Scientist: The target is thioredoxin from Ignisphaera aggregans: MHGRCNVVIGNKYEDFESNSEVSKILDRIVSEYSRGSNLGRNACCNIPLNGVIFAKSYREFIDALESCKVVFVLITTTHCPYCKLFKPIFYRTAEQYSSKAAFIEVNADFVPEAALMFNVYSTPTTVVLIDGKVADGLIGYIPANYFKEYIDNLLDDIKCIQS

The starting nanobody is: QVQLQESGGGLVQPGGSLRLSCAASGRTISDDDMSWFRQAPGKEREFVAVAYADGGDTFYADSVQGRFTVSRDDAKNTVYLQMNSLKPEDTAVYYCAIILFASREDGQDYWGQGTQVTVSS

Here is the predicted structure of the unmutated complex.
Amino acid sequence: MHGRCNVVIGNKYEDFESNSEVSKILDRIVSEYSRGSNLGRNACCNIPLNGVIFAKSYREFIDALESCKVVFVLITTTHCPYCKLFKPIFYRTAEQYSSKAAFIEVNADFVPEAALMFNVYSTPTTVVLIDGKVADGLIGYIPANYFKEYIDNLLDDIKCIQS
Amino acid sequence: QVQLQESGGGLVQPGGSLRLSCAASGRTISDDDMSWFRQAPGKEREFVAVAYADGGDTFYADSVQGRFTVSRDDAKNTVYLQMNSLKPEDTAVYYCAIILFASREDGQDYWGQGTQVTVSS
Repeated sequence: MHGRCNVVIGNKYEDFESNSEVSKILDRIVSEYSRGSNLGRNACCNIPLNGVIFAKSYREFIDALESCKVVFVLITTTHCPYCKLFKPIFYRTAEQYSSKAAFIEVNADFVPEAALMFNVYSTPTTVVLIDGKVADGLIGYIPANYFKEYIDNLLDDIKCIQS
Repeated sequence: QVQLQESGGGLVQPGGSLRLSCAASGRTISDDDMSWFRQAPGKEREFVAVAYADGGDTFYADSVQGRFTVSRDDAKNTVYLQMNSLKPEDTAVYYCAIILFASREDGQDYWGQGTQVTVSS
């Protein structure tokens, strides 16, 4: 056991047109944040957020990606003990940073498109997006102090304004 | 060489109590989140409880919430699992673990060899 679980994508998802559809979705997200930045606005989030956004469908997941300039996507699977170990850390961290970044949880057993979109093959994985672009992928369990330090350094570099 | 050594398992009747200990050597655990997992025959290993390094916070699987208590004594480099109101479904090998965040490369988790807990009449 190596601190993470494998993601298995069934063959009925092999027809997903990942490059074209993913590119269009991410391009739309980047375009929306660029328009905000071009207006001189530097807010971290477009709307106030409270805690984790639990995306239970593909549509909910895509909508949630537009919530903030900085987005953390926790990709899980149902029967992964490391996901259960990490979730409380993710939830507590989301509360601490709720006005500065979006925290999304999505279960790849129910929304496999999330794992496919970011080429995620193990859970838990935290995908980091900045202005709609993938900036990082944090694989496996992340201790609370390390995660907090990572986020503080990231947000300091971005210099966005809490509204 | 990091080693985790569990002890305190055994045979107990339903409703009984056991206290497991996990002594660490080769590493000071004061900055580590200390976890307990268990594995019953024919089942996947499952999370039981964690004692986080910072703040004294703990977290429990739903199946043990209210019955089990994890604690740590950093001066003794030891973590404990107090198991009360034991049920037959708690029968398993219990493992102490340190799950380390490797960088973006694979890292090394530390596991004990486990201690058997059997709850039977």

Where does it sit?

Colleague: Numbering each chain sequentially, the site includes the target's helical stretches from Pro81 to Arg92 and Ala144 to Lys148, the segment from Ile139 to Pro143, and the N-terminus. All structures here are predicted, and every binding verdict is computed from them rather than measured.

Scientist: With the starting design as the reference, is F59W/F101D beneficial, detrimental or neutral?

Colleague: Detrimental, by prediction. The binder's Phe59 in CDR2 rests on target Pro88, and its Phe101 in CDR3 lies against target Ile142, Pro143 and Tyr146. Aspartate probably suits that nonpolar patch poorly, but the variant has no reliable pose, and either substitution could be responsible.

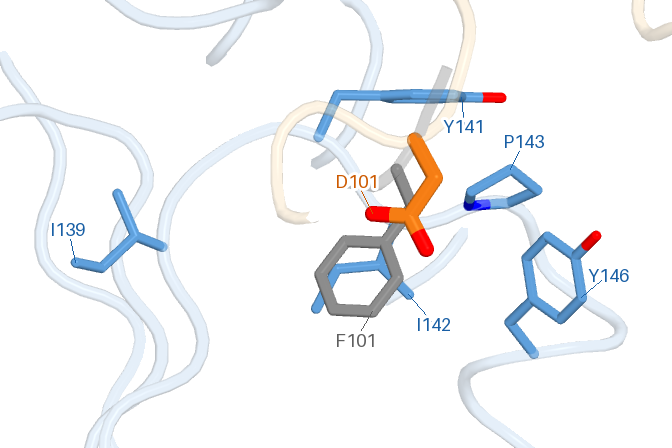
F101D near target Ile142, Pro143 and Tyr146, with the old side chain gray, the new one orange and target residues blue. These views use one predicted model apiece and draw its polar contacts as dashes; the text follows the consensus of the predictions, so the two can differ.

Scientist: Does D54E/F101A reduce binding?

Colleague: Yes, it is predicted to. The binder's Asp54 in CDR2 has no steady contact to lose, whereas alanine removes Phe101's ring. I suspect the ring, though the pose is uncertain and the effects aren't separated.

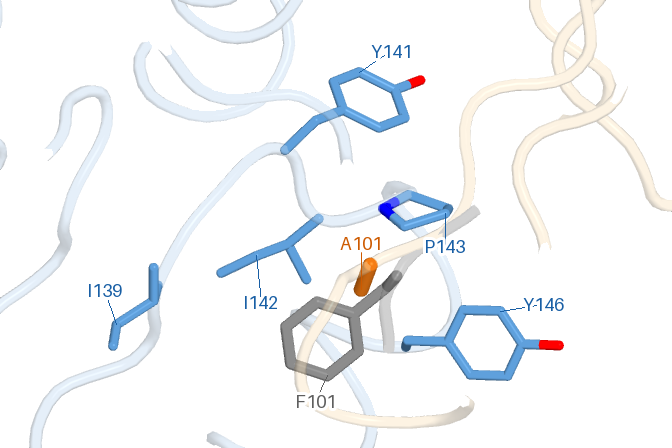
F101A beside target Ile142, Pro143 and Tyr146.

Scientist: Is S35N/Y52P/D54N the better binder?

Colleague: No, predicted far worse, with no dependable placement. The binder's Ser35 in CDR1 only grazes target Leu85, while its Tyr52 in CDR2 leans on target Ile89. Proline removes that ring and may distort the loop, although the blame could be shared.

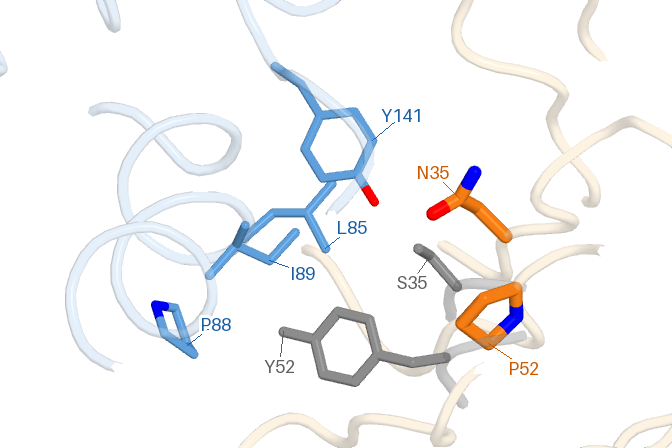
Y52P and S35N near target Leu85, Pro88 and Ile89.

Scientist: Is binding gained or reduced with F101V?

Colleague: Reduced in the model, and the pose becomes uncertain. Valine is still hydrophobic, but presumably too short to cover target Ile142, Pro143 and Tyr146.

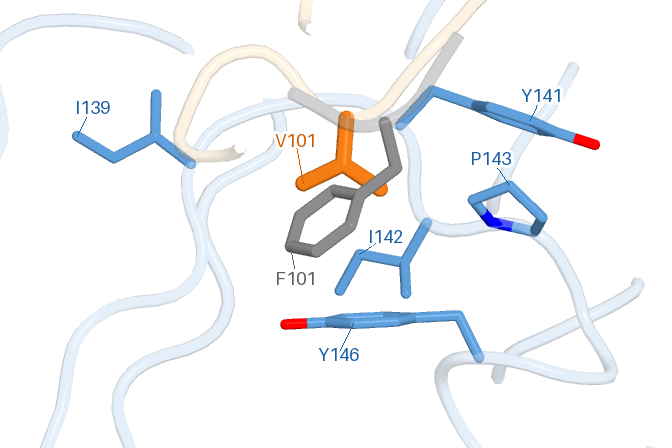
F101V facing target Ile142, Pro143 and Tyr146.

Scientist: How would you label V50T/I99W?

Colleague: Strongly detrimental, as computed. The binder's Val50 in CDR2 and Ile99 in CDR3 both contact target Leu85, with Ile99 also meeting Tyr82 and Tyr141. Threonine adds polarity and tryptophan adds bulk. Either might upset this cluster, but no trustworthy pose shows how.

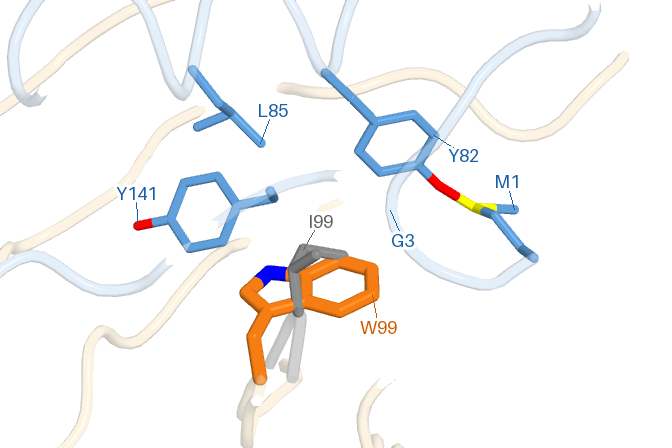
I99W among target Tyr82, Leu85 and Tyr141.

Scientist: Does D33Y weaken binding?

Colleague: Yes, the predicted loss is large. The binder's Asp33 in CDR1 hydrogen-bonds to target Tyr141. A bulky ring probably can't reproduce the short carboxylate's geometry, and the model no longer settles on a placement.

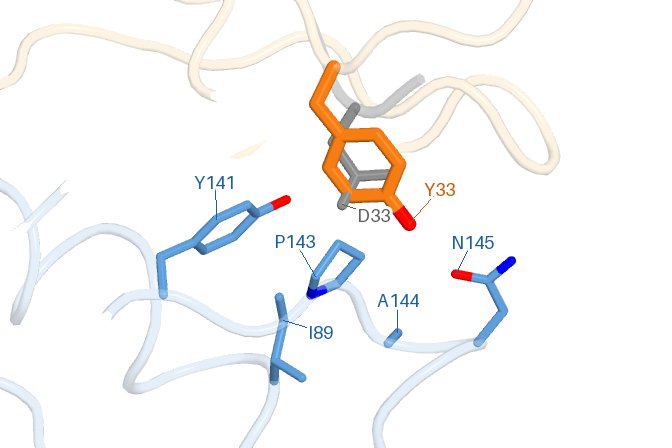
D33Y near target Tyr141, Pro143 and Ala144.

Scientist: Would F101I/D109Y bind better?

Colleague: No, predicted much worse, without a clear pose. Besides giving up Phe101's ring, the binder loses Asp109, the CDR3 residue that hydrogen-bonds to the backbone of target Gly3. Two contact points may fail together.

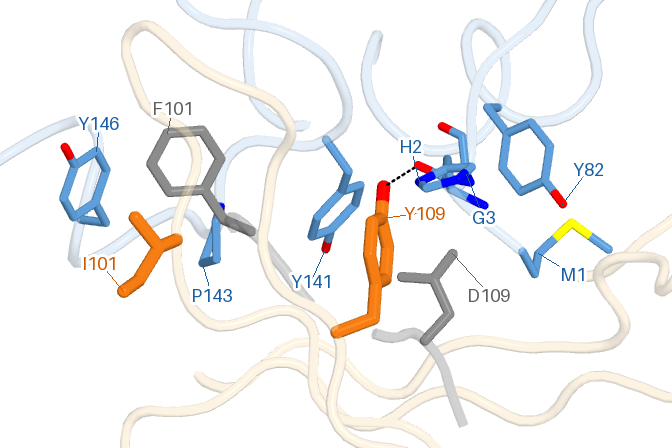
D109Y and F101I with target Gly3, Tyr82, Pro143 and Tyr146.

Scientist: Is D33V/I99D a gain or a loss?

Colleague: A large predicted loss, and the docking is uncertain. On the binder, valine can't replace Asp33's hydrogen bond, and Asp99 would put a charge against target Leu85 and its neighboring tyrosines. Both look like chemical mismatches.

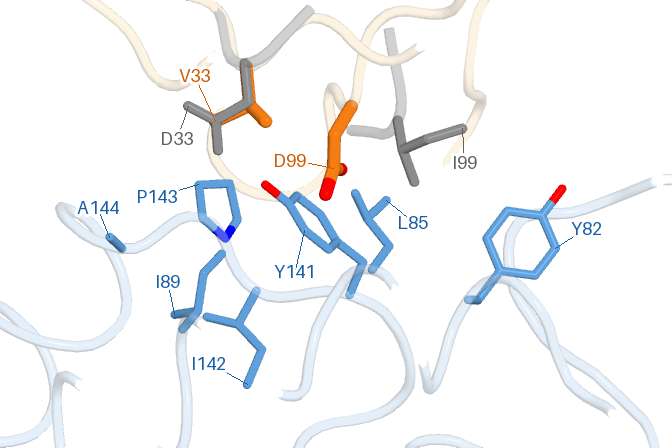
I99D and D33V laid onto the earlier design's pose, near target Tyr82, Leu85 and Tyr141.

Scientist: Is F101L helpful, harmful or neutral?

Colleague: Harmful in the prediction, again with an unresolved pose. Even a sizeable aliphatic side chain falls short, suggesting that target Pro143 and Tyr146 prefer a flat aromatic face.

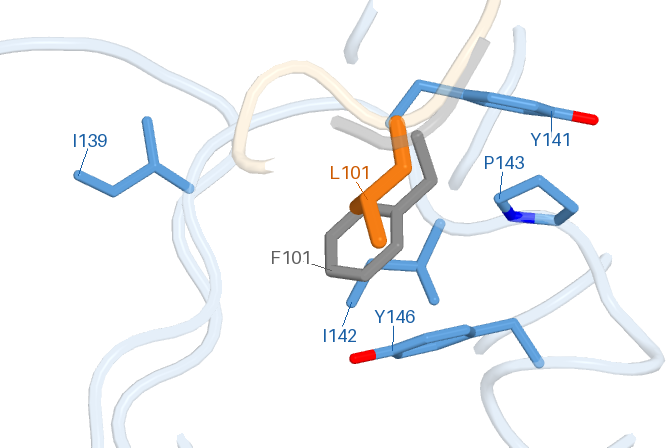
F101L beside target Ile142, Pro143 and Tyr146.

Scientist: Does D57T/F59M/I99W reduce binding?

Colleague: Yes, modelled binding falls. The binder gives up the salt bridge from CDR2's Asp57 to target Arg92, the ring on target Pro88, and its compact Ile99. With no firm pose, I can't apportion the loss.

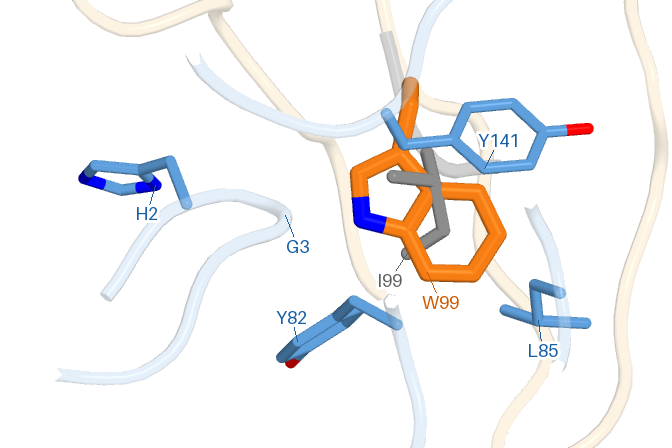
I99W near target Gly3, Tyr82, Leu85 and Tyr141.

Scientist: Is G55D/A102P the better binder?

Colleague: Yes, predicted far better, and it becomes the reference. Neither original residue has a steady target contact. Now the binder's Asp55 in CDR2 forms a salt bridge with target Arg92, and its Pro102 nestles against target Gly140. Proline may also stiffen CDR3, but neither substitution can take sole credit.

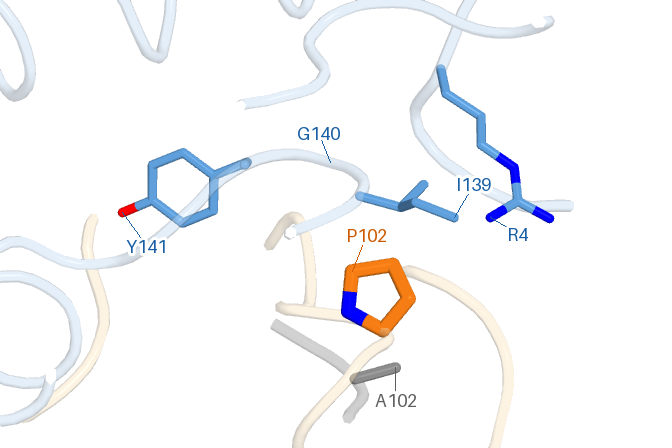
A102P beside target Ile139, Gly140 and Tyr141.

Scientist: Is binding gained or reduced with L100G/S103G/E105P?

Colleague: Gained, by prediction, so these CDR3 substitutions carry forward too. Binder position 100 skims target Tyr141 before and after, position 103 shifts its light touch from Ile139 to Tyr146, and position 105 stays without a steady partner. Meanwhile the binder's Phe101 trades target Ile142 for Tyr141. The loop may settle more comfortably, though the contacts don't clearly explain the gain.

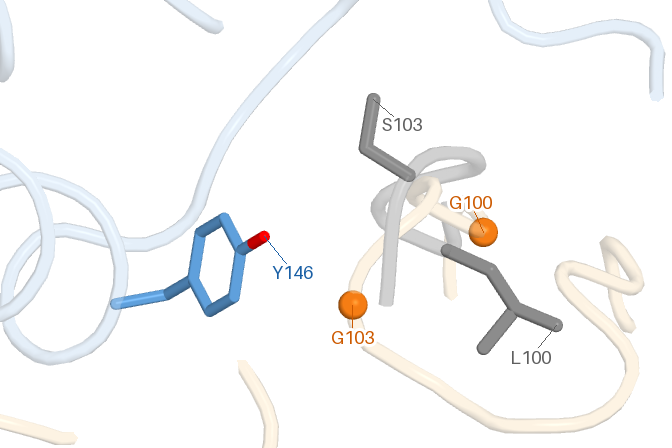
S103G and L100G near target Tyr146, with the old binder laid onto the new pose.

Scientist: Which label fits D55N?

Colleague: Beneficial, as modelled, making this the new reference. The binder's Asn55 only brushes target Arg92, giving up the salt bridge, while neighboring Asp54 gains contact with target Ala144. Removing one charge from an aspartate-rich loop may let it sit better. That particular bridge seems dispensable.

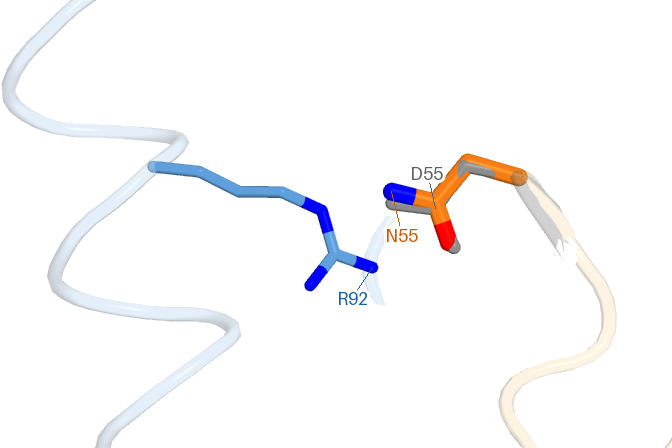
D55N next to target Arg92.

Scientist: Does Y52F/N55I/D109E reduce binding?

Colleague: Yes, it is predicted to, so the reference stays. The binder's Phe52 keeps Tyr52's contacts with target Pro88 and Ile89 but loses its hydrogen bond to the Leu85 backbone. Ile55 makes only glancing contacts. Glu109 lacks Asp109's packing on target His2 and its bond to Gly3. The binder's Asp54 also switches its salt bridge from target Arg92 to Lys148, while Asp57 pairs with Arg92. The lost backbone bonds are plausible causes, though neither is isolated.

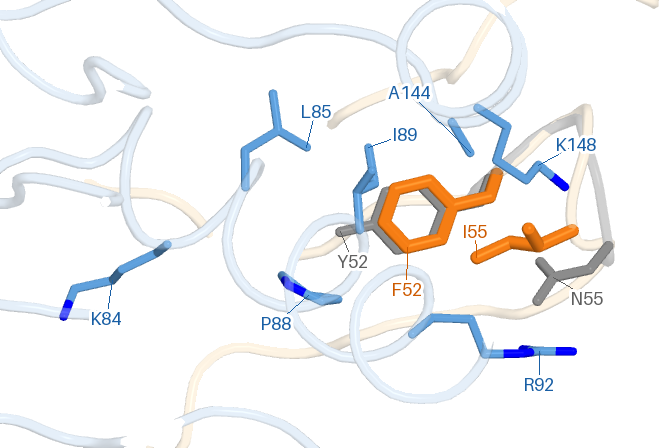
Y52F and N55I near target Leu85, Pro88, Ile89 and Arg92.

Scientist: Is D109L predicted to bind better?

Colleague: No, far worse. The binder's Leu109 lies against target Tyr82, abandoning His2 and the Gly3 hydrogen bond, and the pose shifts. Framework residues Phe37 and Phe47 lose target Pro81, and Phe47 also loses Lys84. New contacts from the binder's Arg45, Asn55 and Phe59 apparently don't compensate. Asp109 seems to help hold the nanobody's orientation.

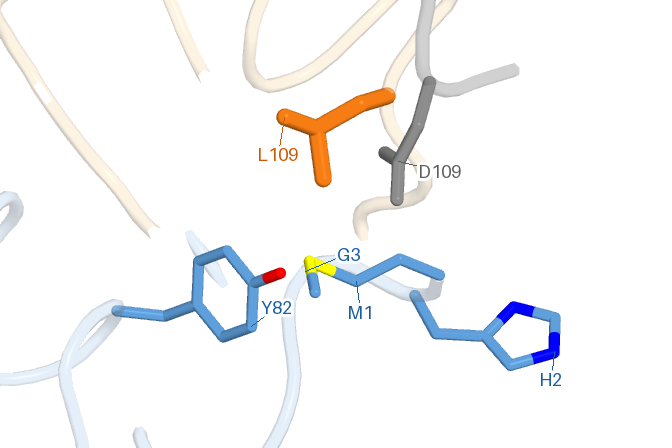
D109L near target Met1, His2, Gly3 and Tyr82.

Scientist: Which design is best overall?

Colleague: The one carrying G55N/L100G/A102P/S103G/E105P, predicted to bind far better than the start, with a confidently modelled interface: QVQLQESGGGLVQPGGSLRLSCAASGRTISDDDMSWFRQAPGKEREFVAVAYADNGDTFYADSVQGRFTVSRDDAKNTVYLQMNSLKPEDTAVYYCAIIGFPGRPDGQDYWGQGTQVTVSS

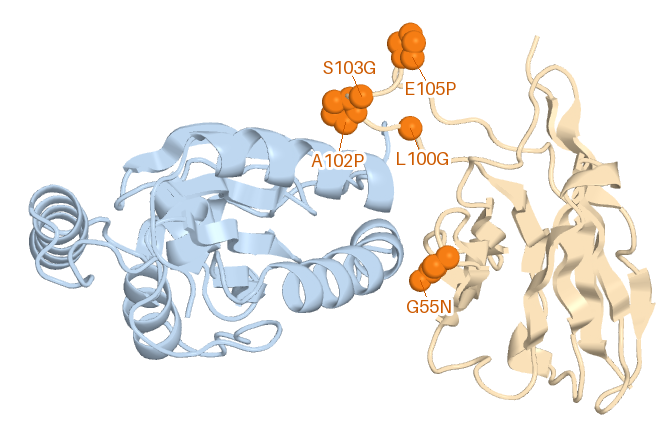
The final complex, with the target pale blue, the binder pale orange and side chains differing from the start as orange spheres.

Scientist: So what does this target want from a binder?

Colleague: The predictions favor a hydrophobic core, with the binder's Val50 and Ile99 on target Leu85, and Ile99 also against Tyr82 and Tyr141. Binder aromatics surround it: Phe37 and Phe47 at target Pro81, Tyr52 and Phe59 at Pro88, and Phe101 across Tyr141, Pro143 and Tyr146.

They also favor short, well-placed polar groups. The binder's Asp33 bonds to target Tyr141, Asp109 to the Gly3 backbone, Tyr52's hydroxyl to the Leu85 backbone, and Asp54 pairs with Arg92. Neutral asparagine beats aspartate at binder position 55, and glycines and prolines around Phe101 help in the combinations tried.

The predictions argue against aliphatic replacements for Phe101 and against swapping Asp33 or Asp109 for bulkier, less polar residues. Bulk or charge at position 99 also looks unfavorable, although that evidence comes only from combined substitutions.